# A nanobody against a PqqD family protein

A lone phenylalanine sits among the glutamates and aspartates of this binding site, offering an aromatic ring on an acidic surface. It belongs to our target, a PqqD family protein from candidate division MSBL1. Every structure and binding effect here is computed, and none is measured.

Target sequence: MSNKLQKKGKLAKSEEGELVLMNDDDQVFEADRIVIAIWDRCEGDISSSELSEEISEKSGEDQDKIQAAVVKIVDQLENANLLKTTE

Starting nanobody: EVQLVESGGGLVQPGGSLRLSCAASGYTFSIPVMGWYRQAPGKGREFVAAITRGGNTIYADSVKGRFTISRDNSKNTVYLQMNSLRAEDTAVYYCAALAKGGGYKQYWGQGTQVTVSS

Here is the predicted structure of the unmutated complex.
């Protein structure tokens, strides 16, 4: 399993009713709905490029635009220990 | 380099209250997340509460309803109001700041002792 993305941590609800992500070290991160949806989709079965194709096909948006956004979001989630790339 | 200075710990009776403060320096912008962790003797450090720059608050179940976290973004200062204190709340309380540079880095204060005893 190469280059597949696996979500880490959990989804939590703030006292204010907003969704946040918590990594395995109990660190809390704000994330909008799009970021949370990307995170939630990553169950070890999809690569960054495959995810970009899936989103582009469903949204009708340009694939290069979608891929640039997805790459940035994946990088941010990996830096937050909320995603990992499986081998 | 972010530096954190805690204050407000002490000795209180069960049912009492304390207010902890933590001022952060060495970071130009509002810190993305600030929070509190605690460590009782012989135990691991555990999450207490966090507050985001946007004002979203998260509490551990054991303190929910008794503790209130707040912050002043202009001063990079976080507060923990602790009410209805119990013996089980006895611990060293650590201020934490999660700041972004080349990746996320967690900064810790030196800790302030809270002792709840009759």
């Amino acid at each position: 399993m190469s280059n597949k993305l696996q979500k880490k941590g959990k989804l939590a609800k703030s006292e204010e009713g907003e969704l946040v992500l918590m990594n395995d070290d109990d660190q809390v991160f704000e994330a909008d709905r799009i970021v949370i949806a990307i995170w939630d989709r990553c169950e070890g079965d999809i690569s960054s490029s495959e995810l970009s194709e899936e989103i582009s096909e469903k949204s009708g948006e340009d694939q290069d635009k979608i891929q640039a956004a997805v790459v940035k979001i994946v990088d941010q989630l990996e830096n937050a220990n909320l995603l990992k790339t499986t081998e | 380099e972010v530096q954190l200075v805690e204050s407000g710990g002490g000795l209180v009776q069960p049912g009492g209250s304390l207010r902890l403060s933590c001022a952060a320096s060495g970071y130009t912008f509002s810190i993305p997340v600030m929070g509190w962790y605690r460590q009782a003797p012989g135990k691991g450090r555990e999450f207490v509460a966090a507050i985001t720059r946007g004002g979203n608050t998260i509490y551990a179940d054991s303190v929910k309803g008794r503790f209130t976290i707040s912050r002043d973004n202009s001063k990079n200062t976080v507060y923990l109001q602790m009410n209805s204190l119990r013996a089980e709340d006895t611990a060293v309380y650590y201020c934490a700041a999660l700041a972004k540079g080349g990746g996320y880095k967690q900064y810790w204060g030196q800790g302030t002792q809270v002792t709840v005893s009759s």

Numbering runs sequentially along each chain, without an antibody scheme. Each variant is built on and compared with the best design so far, the parent sequence.

## CDR3 at target Phe29, and CDR2 alongside

We begin with A50I, L98K and Y104F. Binder Ala50 rests on target Val28, binder Leu98 on target Gln27 and Phe29, and binder Tyr104 on target Phe29 and Ala80. The variant underperforms severely in silico and yields no reliable pose. Crowding at binder position 50 or a buried charge at 98 could be responsible.

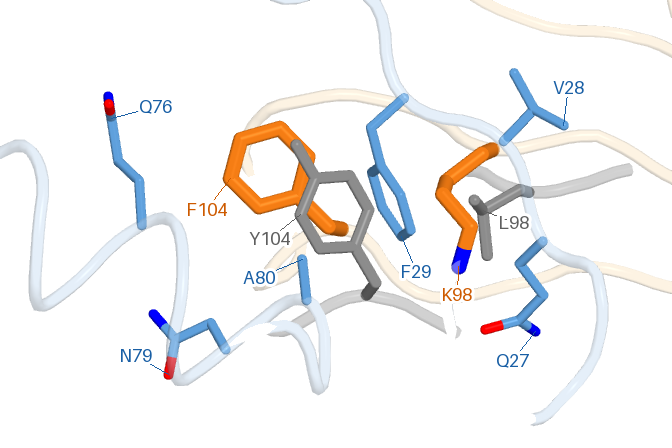
Y104F and L98K near target Gln27, Phe29 and Ala80, with old side chains gray, new ones orange and target residues blue. Each close-up shows one of several predicted models, with close polar atoms joined by dashes; the discussion ignores those that don't recur across predictions.

Next come T52G, Y104T and Q106G. Binder Thr52 and Gln106 hydrogen-bond to target Glu30 and Gln27 respectively, while the tyrosine covers target Phe29. The combination is expected to reduce affinity sharply. Its placement is uncertain, but shrinking all three side chains plausibly strips away useful surface.

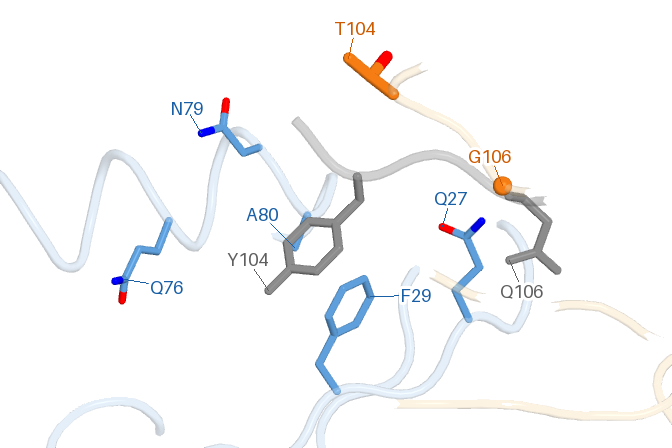
Y104T and Q106G, laid onto the parent pose beside target Gln27, Phe29 and Ala80.

T52K, T57Q and Y104M revisit two of those positions and add binder Thr57, whose backbone pairs with target Glu15 and whose side chain bonds to target Glu16. This variant also underperforms badly in silico. Lysine might seem suited to an acidic patch, but without a dependable pose we cannot tell which substitution hurts.

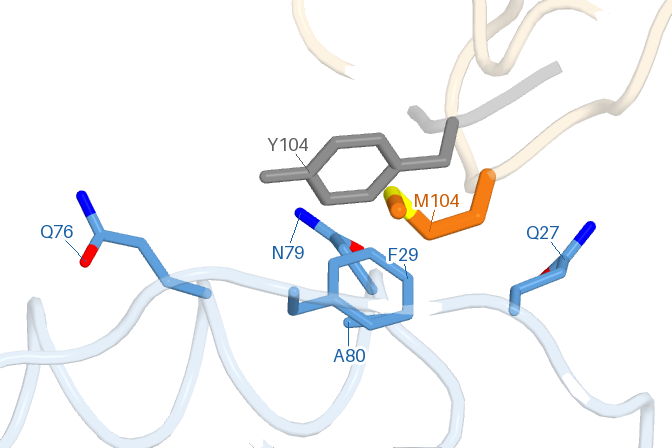
Y104M, superimposed on the parent pose near target Phe29 and Ala80.

## The acidic loops and neighboring strand

G54L, G55I and T57L all fall in CDR2. The glycines only graze target Glu30 and Glu16 respectively, and the threonine bonds to the latter. Together the substitutions are expected to reduce affinity. Binder Leu54 now meets target Glu30, and binder Leu57 keeps the backbone bonds and leans on target Glu15. However, leucine has no hydroxyl for target Glu16, and binder Ile58 leaves target Val28, losses that may outweigh the added packing.

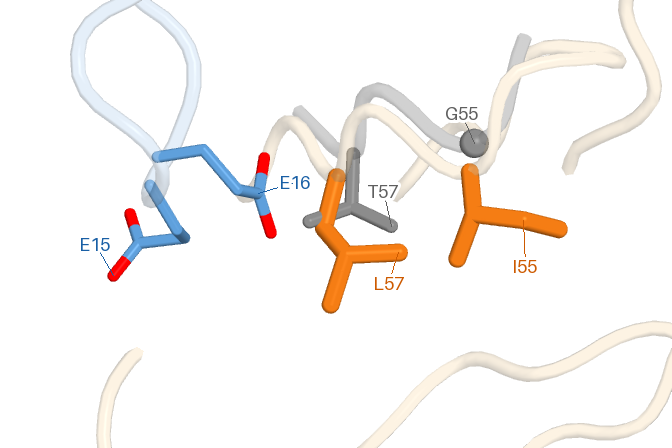
T57L and G55I beside target Glu15 and Glu16.

Consider V33D with Q106D, where the valine touches target Val28 and the glutamine bonds to target Gln27. In silico, the pair underperforms. Binder Asp106 preserves its predecessor's bond, while binder Asp33 reaches target Phe29 and the backbone of Glu30. That brings two negative charges close together, a likely penalty, and binder Ile58 again loses target Val28.

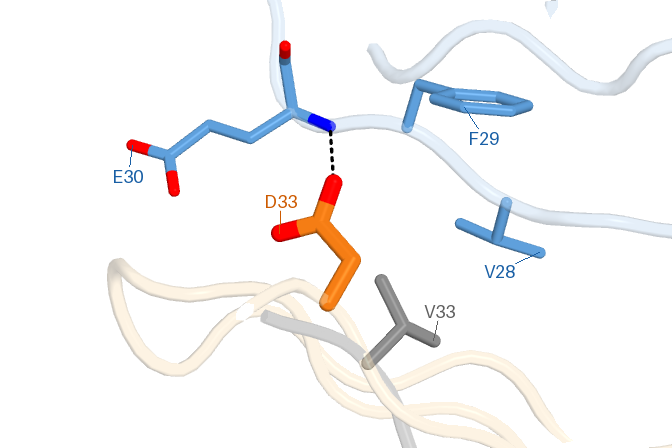
V33D with target Val28, Phe29 and Glu30.

T52G, T57I and Y104R replace the threonines that bond to target Glu30 and Glu16, along with the ring on target Phe29. They are expected to reduce affinity greatly. No trustworthy pose emerges, so we can only infer that added positive charge does not make up for what is removed.

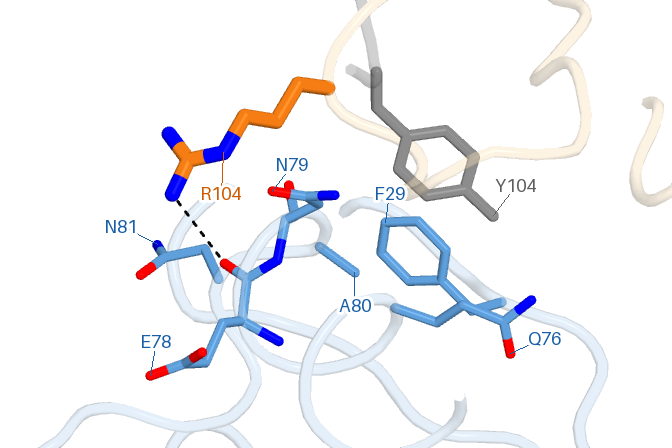
Y104R near target Phe29, Glu78, Asn79 and Ala80.

T52V, T57S and Y59N alter the same threonines, plus a tyrosine lying against target Glu15. The variant underperforms in silico. Binder Val52 packs against target Val28 and Glu30 but cannot hydrogen-bond through its side chain. Binder Ser57 keeps its bonds with less packing, and binder Asn59 still touches target Glu15. Elsewhere, binder Tyr37 loses its bond to the backbone of target Asp26, so the cost may be spread across several sites.

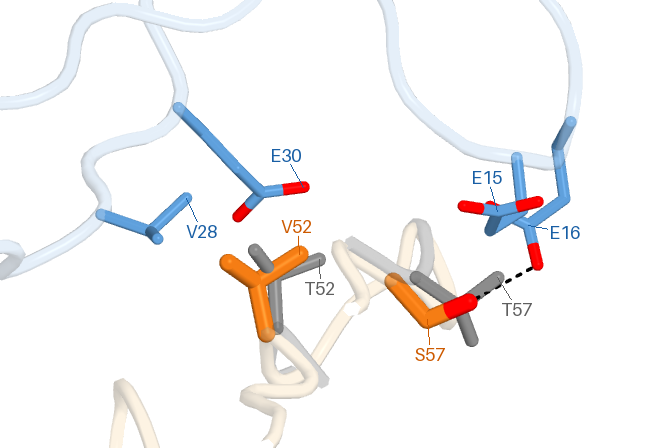
T57S and T52V with target Glu15, Glu16, Val28 and Glu30.

Now take T52S and G54S, both at target Glu30, which the threonine bonds to and the glycine merely brushes. This pair underperforms by a wide margin in silico. Yet both serines hydrogen-bond to that glutamate, so the contacts do not explain the result.

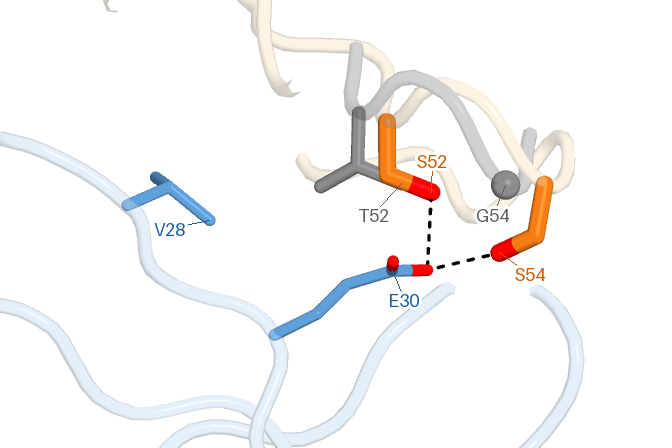
T52S and G54S next to target Val28 and Glu30.

## CDR3 and the helical edge

Y104L and Q106E change the ring against target Phe29 and Ala80 and the amide bonded to target Gln27. We expect them to reduce affinity substantially, and the complex cannot be modelled with confidence. Another carboxylate may be unwelcome on this acidic target, though the lost ring could also matter.

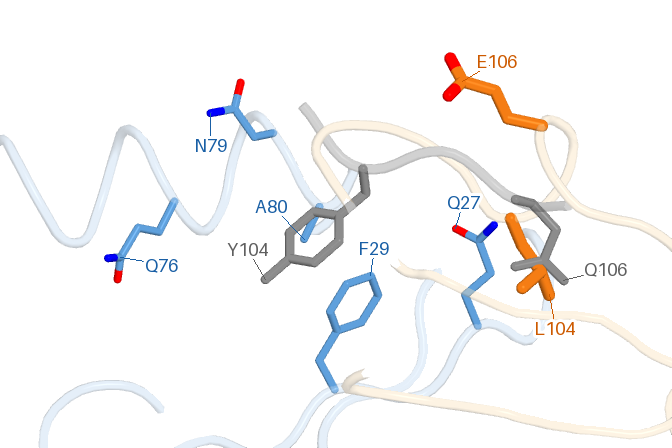
Y104L and Q106E, overlaid on the parent pose near target Gln27, Phe29 and Ala80.

K100H and Y104M replace a lysine that skims target Gln76 and that same tyrosine. In silico, the variant performs about as well as the parent sequence, which stays in place. Binder His100 makes no lasting contact, and binder Met104 holds target Phe29 but not Ala80. Methionine appears tolerable here, which suggests that its earlier companions, T52K and T57Q, were the greater problem.

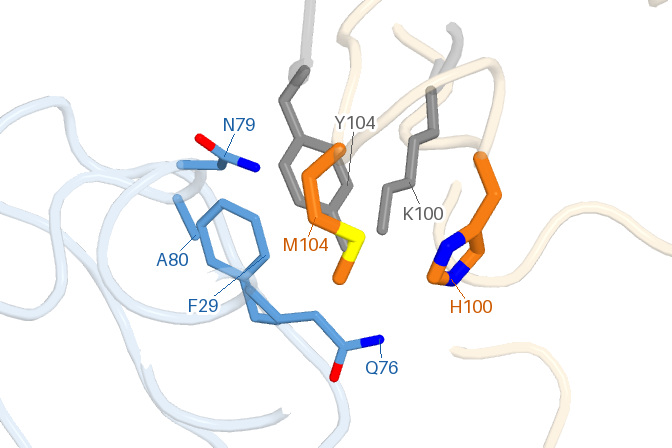
Y104M and K100H with target Phe29, Gln76 and Ala80.

## The CDR2 turn and the rim of the site

G54S, G55H and K100Y involve residues in only glancing contact with target Glu30, Glu16 and Gln76 respectively. This variant outperforms in silico and becomes the parent sequence. Binder Ser54 bonds to target Glu30, while binder His55 remains peripheral and Tyr100 finds no steady partner. The new bond is a plausible contributor, though it is not tested alone. Since G54S also accompanied T52S, suspicion for that earlier loss shifts toward the missing threonine methyl group.

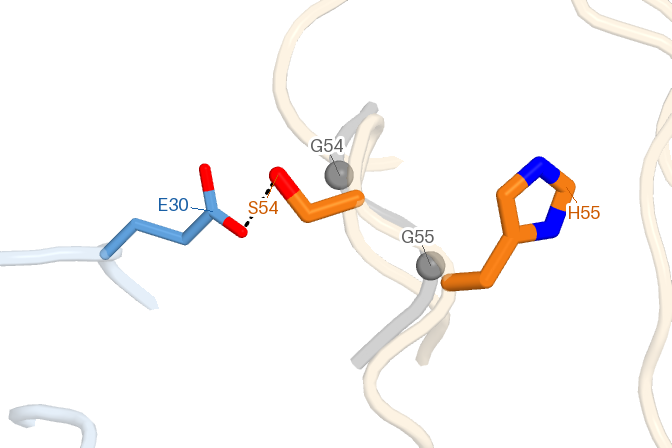
G54S and G55H beside target Glu30.

On this background come Y59S, L98I and Y104F. The old residues touch target Glu15, Phe29, and Phe29 with Ala80, in that order. The set is expected to reduce affinity. Both CDR3 replacements retain their packing, and binder Ile98 also reaches target Gln27. Binder Ser59 and Thr57 gain hydrogen bonds to target Glu15, and binder Arg53 forms a salt bridge with target Glu30. Binder Lys64 loses its bridge to target Glu15, which may count for more, but the contacts give no clear answer.

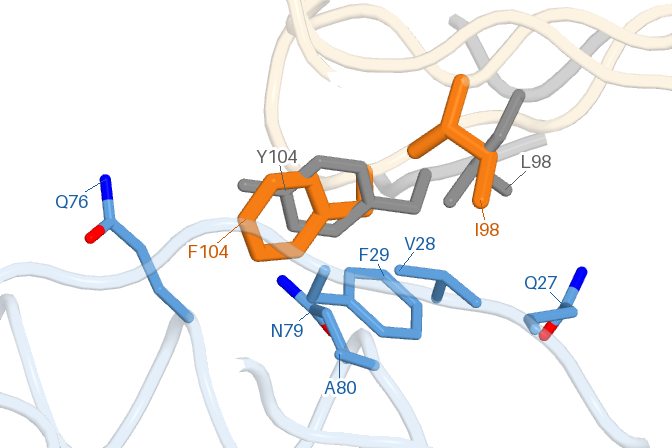
Y104F and L98I near target Gln27, Phe29 and Ala80.

H55N, N56S and T57V run consecutively along CDR2. The histidine grazes target Glu16, the threonine bonds to it, and the asparagine bonds to target Ser14 while touching Glu18. In silico, this variant underperforms. Binder Ser56 keeps only target Glu18, binder Val57 lacks the side-chain bond to target Glu16, and binder Ser54 releases target Glu30. These losses probably outweigh new contacts from binder Phe47 and Tyr104 to target Val28 and Asn79.

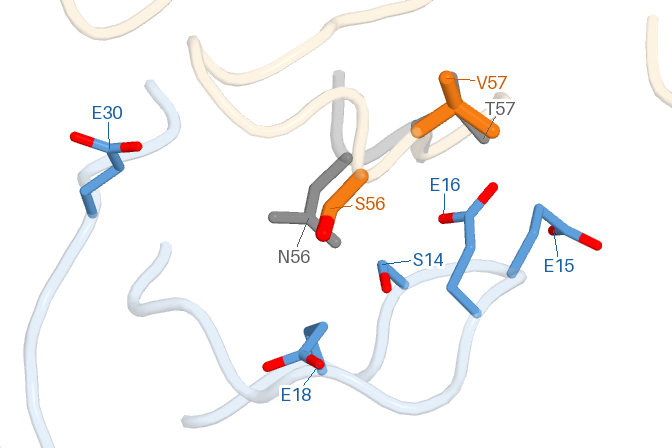
T57V and N56S among target Ser14, Glu15, Glu16 and Glu18.

S54N and N56L exchange the serine bonded to target Glu30 and the asparagine bonded to target Ser14. They are expected to enhance affinity, and both are carried forward. Binder Asn54 bonds to and packs against target Glu30. Binder Leu56 gives up target Ser14 and lies against target Glu16, Glu18 and Glu30. Glutamate has a nonpolar stem beneath its charge, which may be why leucine suits this spot, although the two substitutions are not separated.

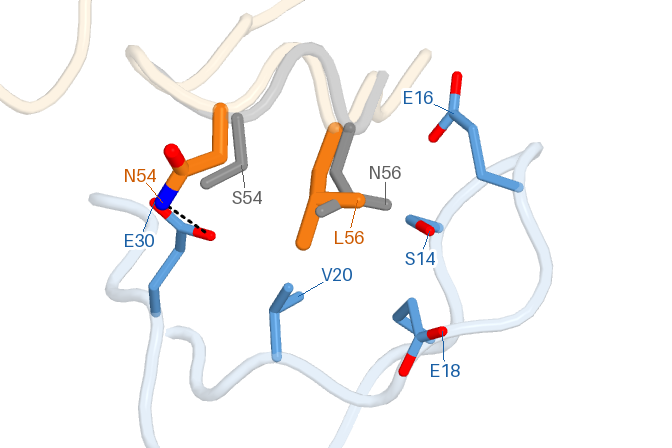
N56L and S54N with target Ser14, Glu16, Glu18 and Glu30.

V33T, N54S and G103I span all three CDRs. The valine rests on target Val28, the asparagine engages target Glu30, and the glycine scarcely reaches target Asn79. The variant outperforms in silico and takes over as the parent sequence. Binder Thr33 bonds to the backbone of target Val28, and the restored serine still bonds to target Glu30. Binder Ile103 and Tyr104 both pack against target Asn79, while binder Gln106 loses its bond to target Gln27. The gain may come from the helix packing, or from threonine supplying a bond without the charge that aspartate brought.

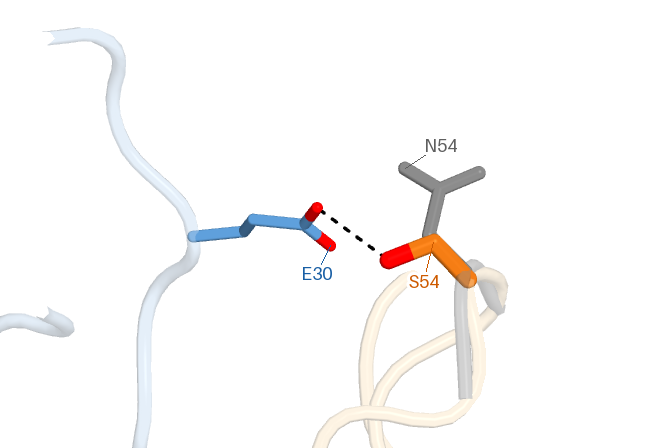
N54S next to target Glu30.

H55G and G101T change a histidine at the fringe of target Glu16 and a glycine with no stable partner. Affinity is expected to stay about the same, so the parent sequence is retained. Neither new residue gains a contact, although binder Phe47 picks up target Val28. The histidine therefore seems to contribute little.

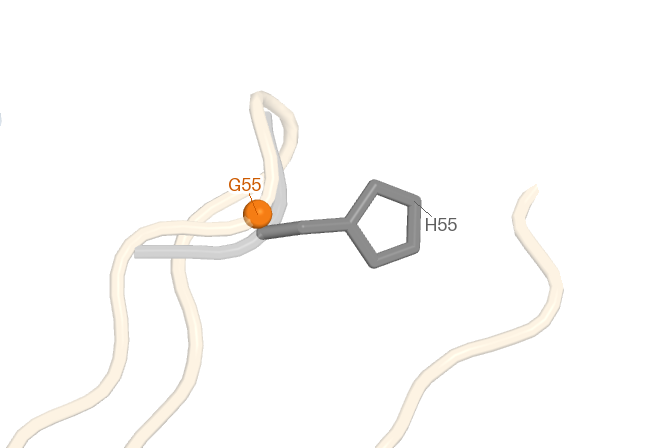
H55G, with no target residue near enough to be drawn.

## The interface as a whole

The best design overall carries V33T, G54S, G55H, N56L, K100Y and G103I. It far outperforms the starting nanobody in silico, and its interface is predicted with confidence.

Final sequence: EVQLVESGGGLVQPGGSLRLSCAASGYTFSIPTMGWYRQAPGKGREFVAAITRSHLTIYADSVKGRFTISRDNSKNTVYLQMNSLRAEDTAVYYCAALAYGGIYKQYWGQGTQVTVSS

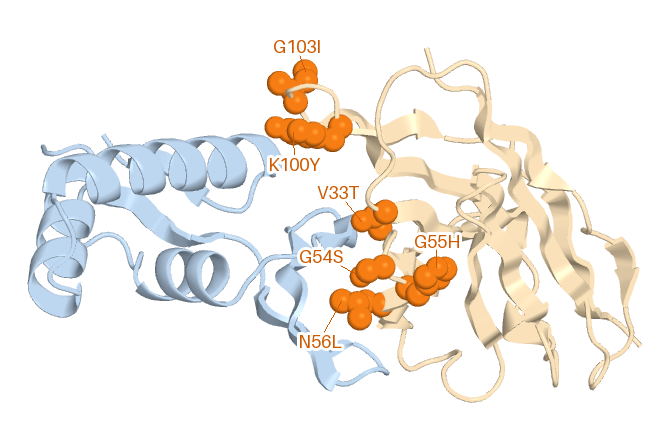
The whole final complex, with the target pale blue, the binder pale orange and side chains that differ from the start as orange spheres.

What does this target want? The predictions favor a CDR2 that meets the glutamates with neutral hydrogen-bond donors: binder Thr52 and a serine or asparagine at 54 for target Glu30, and binder Thr57 for target Glu15 and Glu16. They favor aliphatic packing in between, with binder Leu56 among the glutamates and Ile58 over target Val20 and Val28.

Around that core, the favored binder places Thr33 and a small Ala50 at target Val28, aromatic Tyr37 and Phe47 at target Asp26, and Tyr59 and positively charged Lys64 at target Glu15. In CDR3, bulky hydrophobic Leu98, Ile103 and Tyr104 cover target Phe29 and the adjoining helix, while binder positions 55, 100 and 101 look more permissive.

The predictions argue against adding acidic side chains at binder positions 33 and 106, and against replacing binder Thr52 or Thr57. Every variant that does so underperforms in silico, though always in company with other substitutions.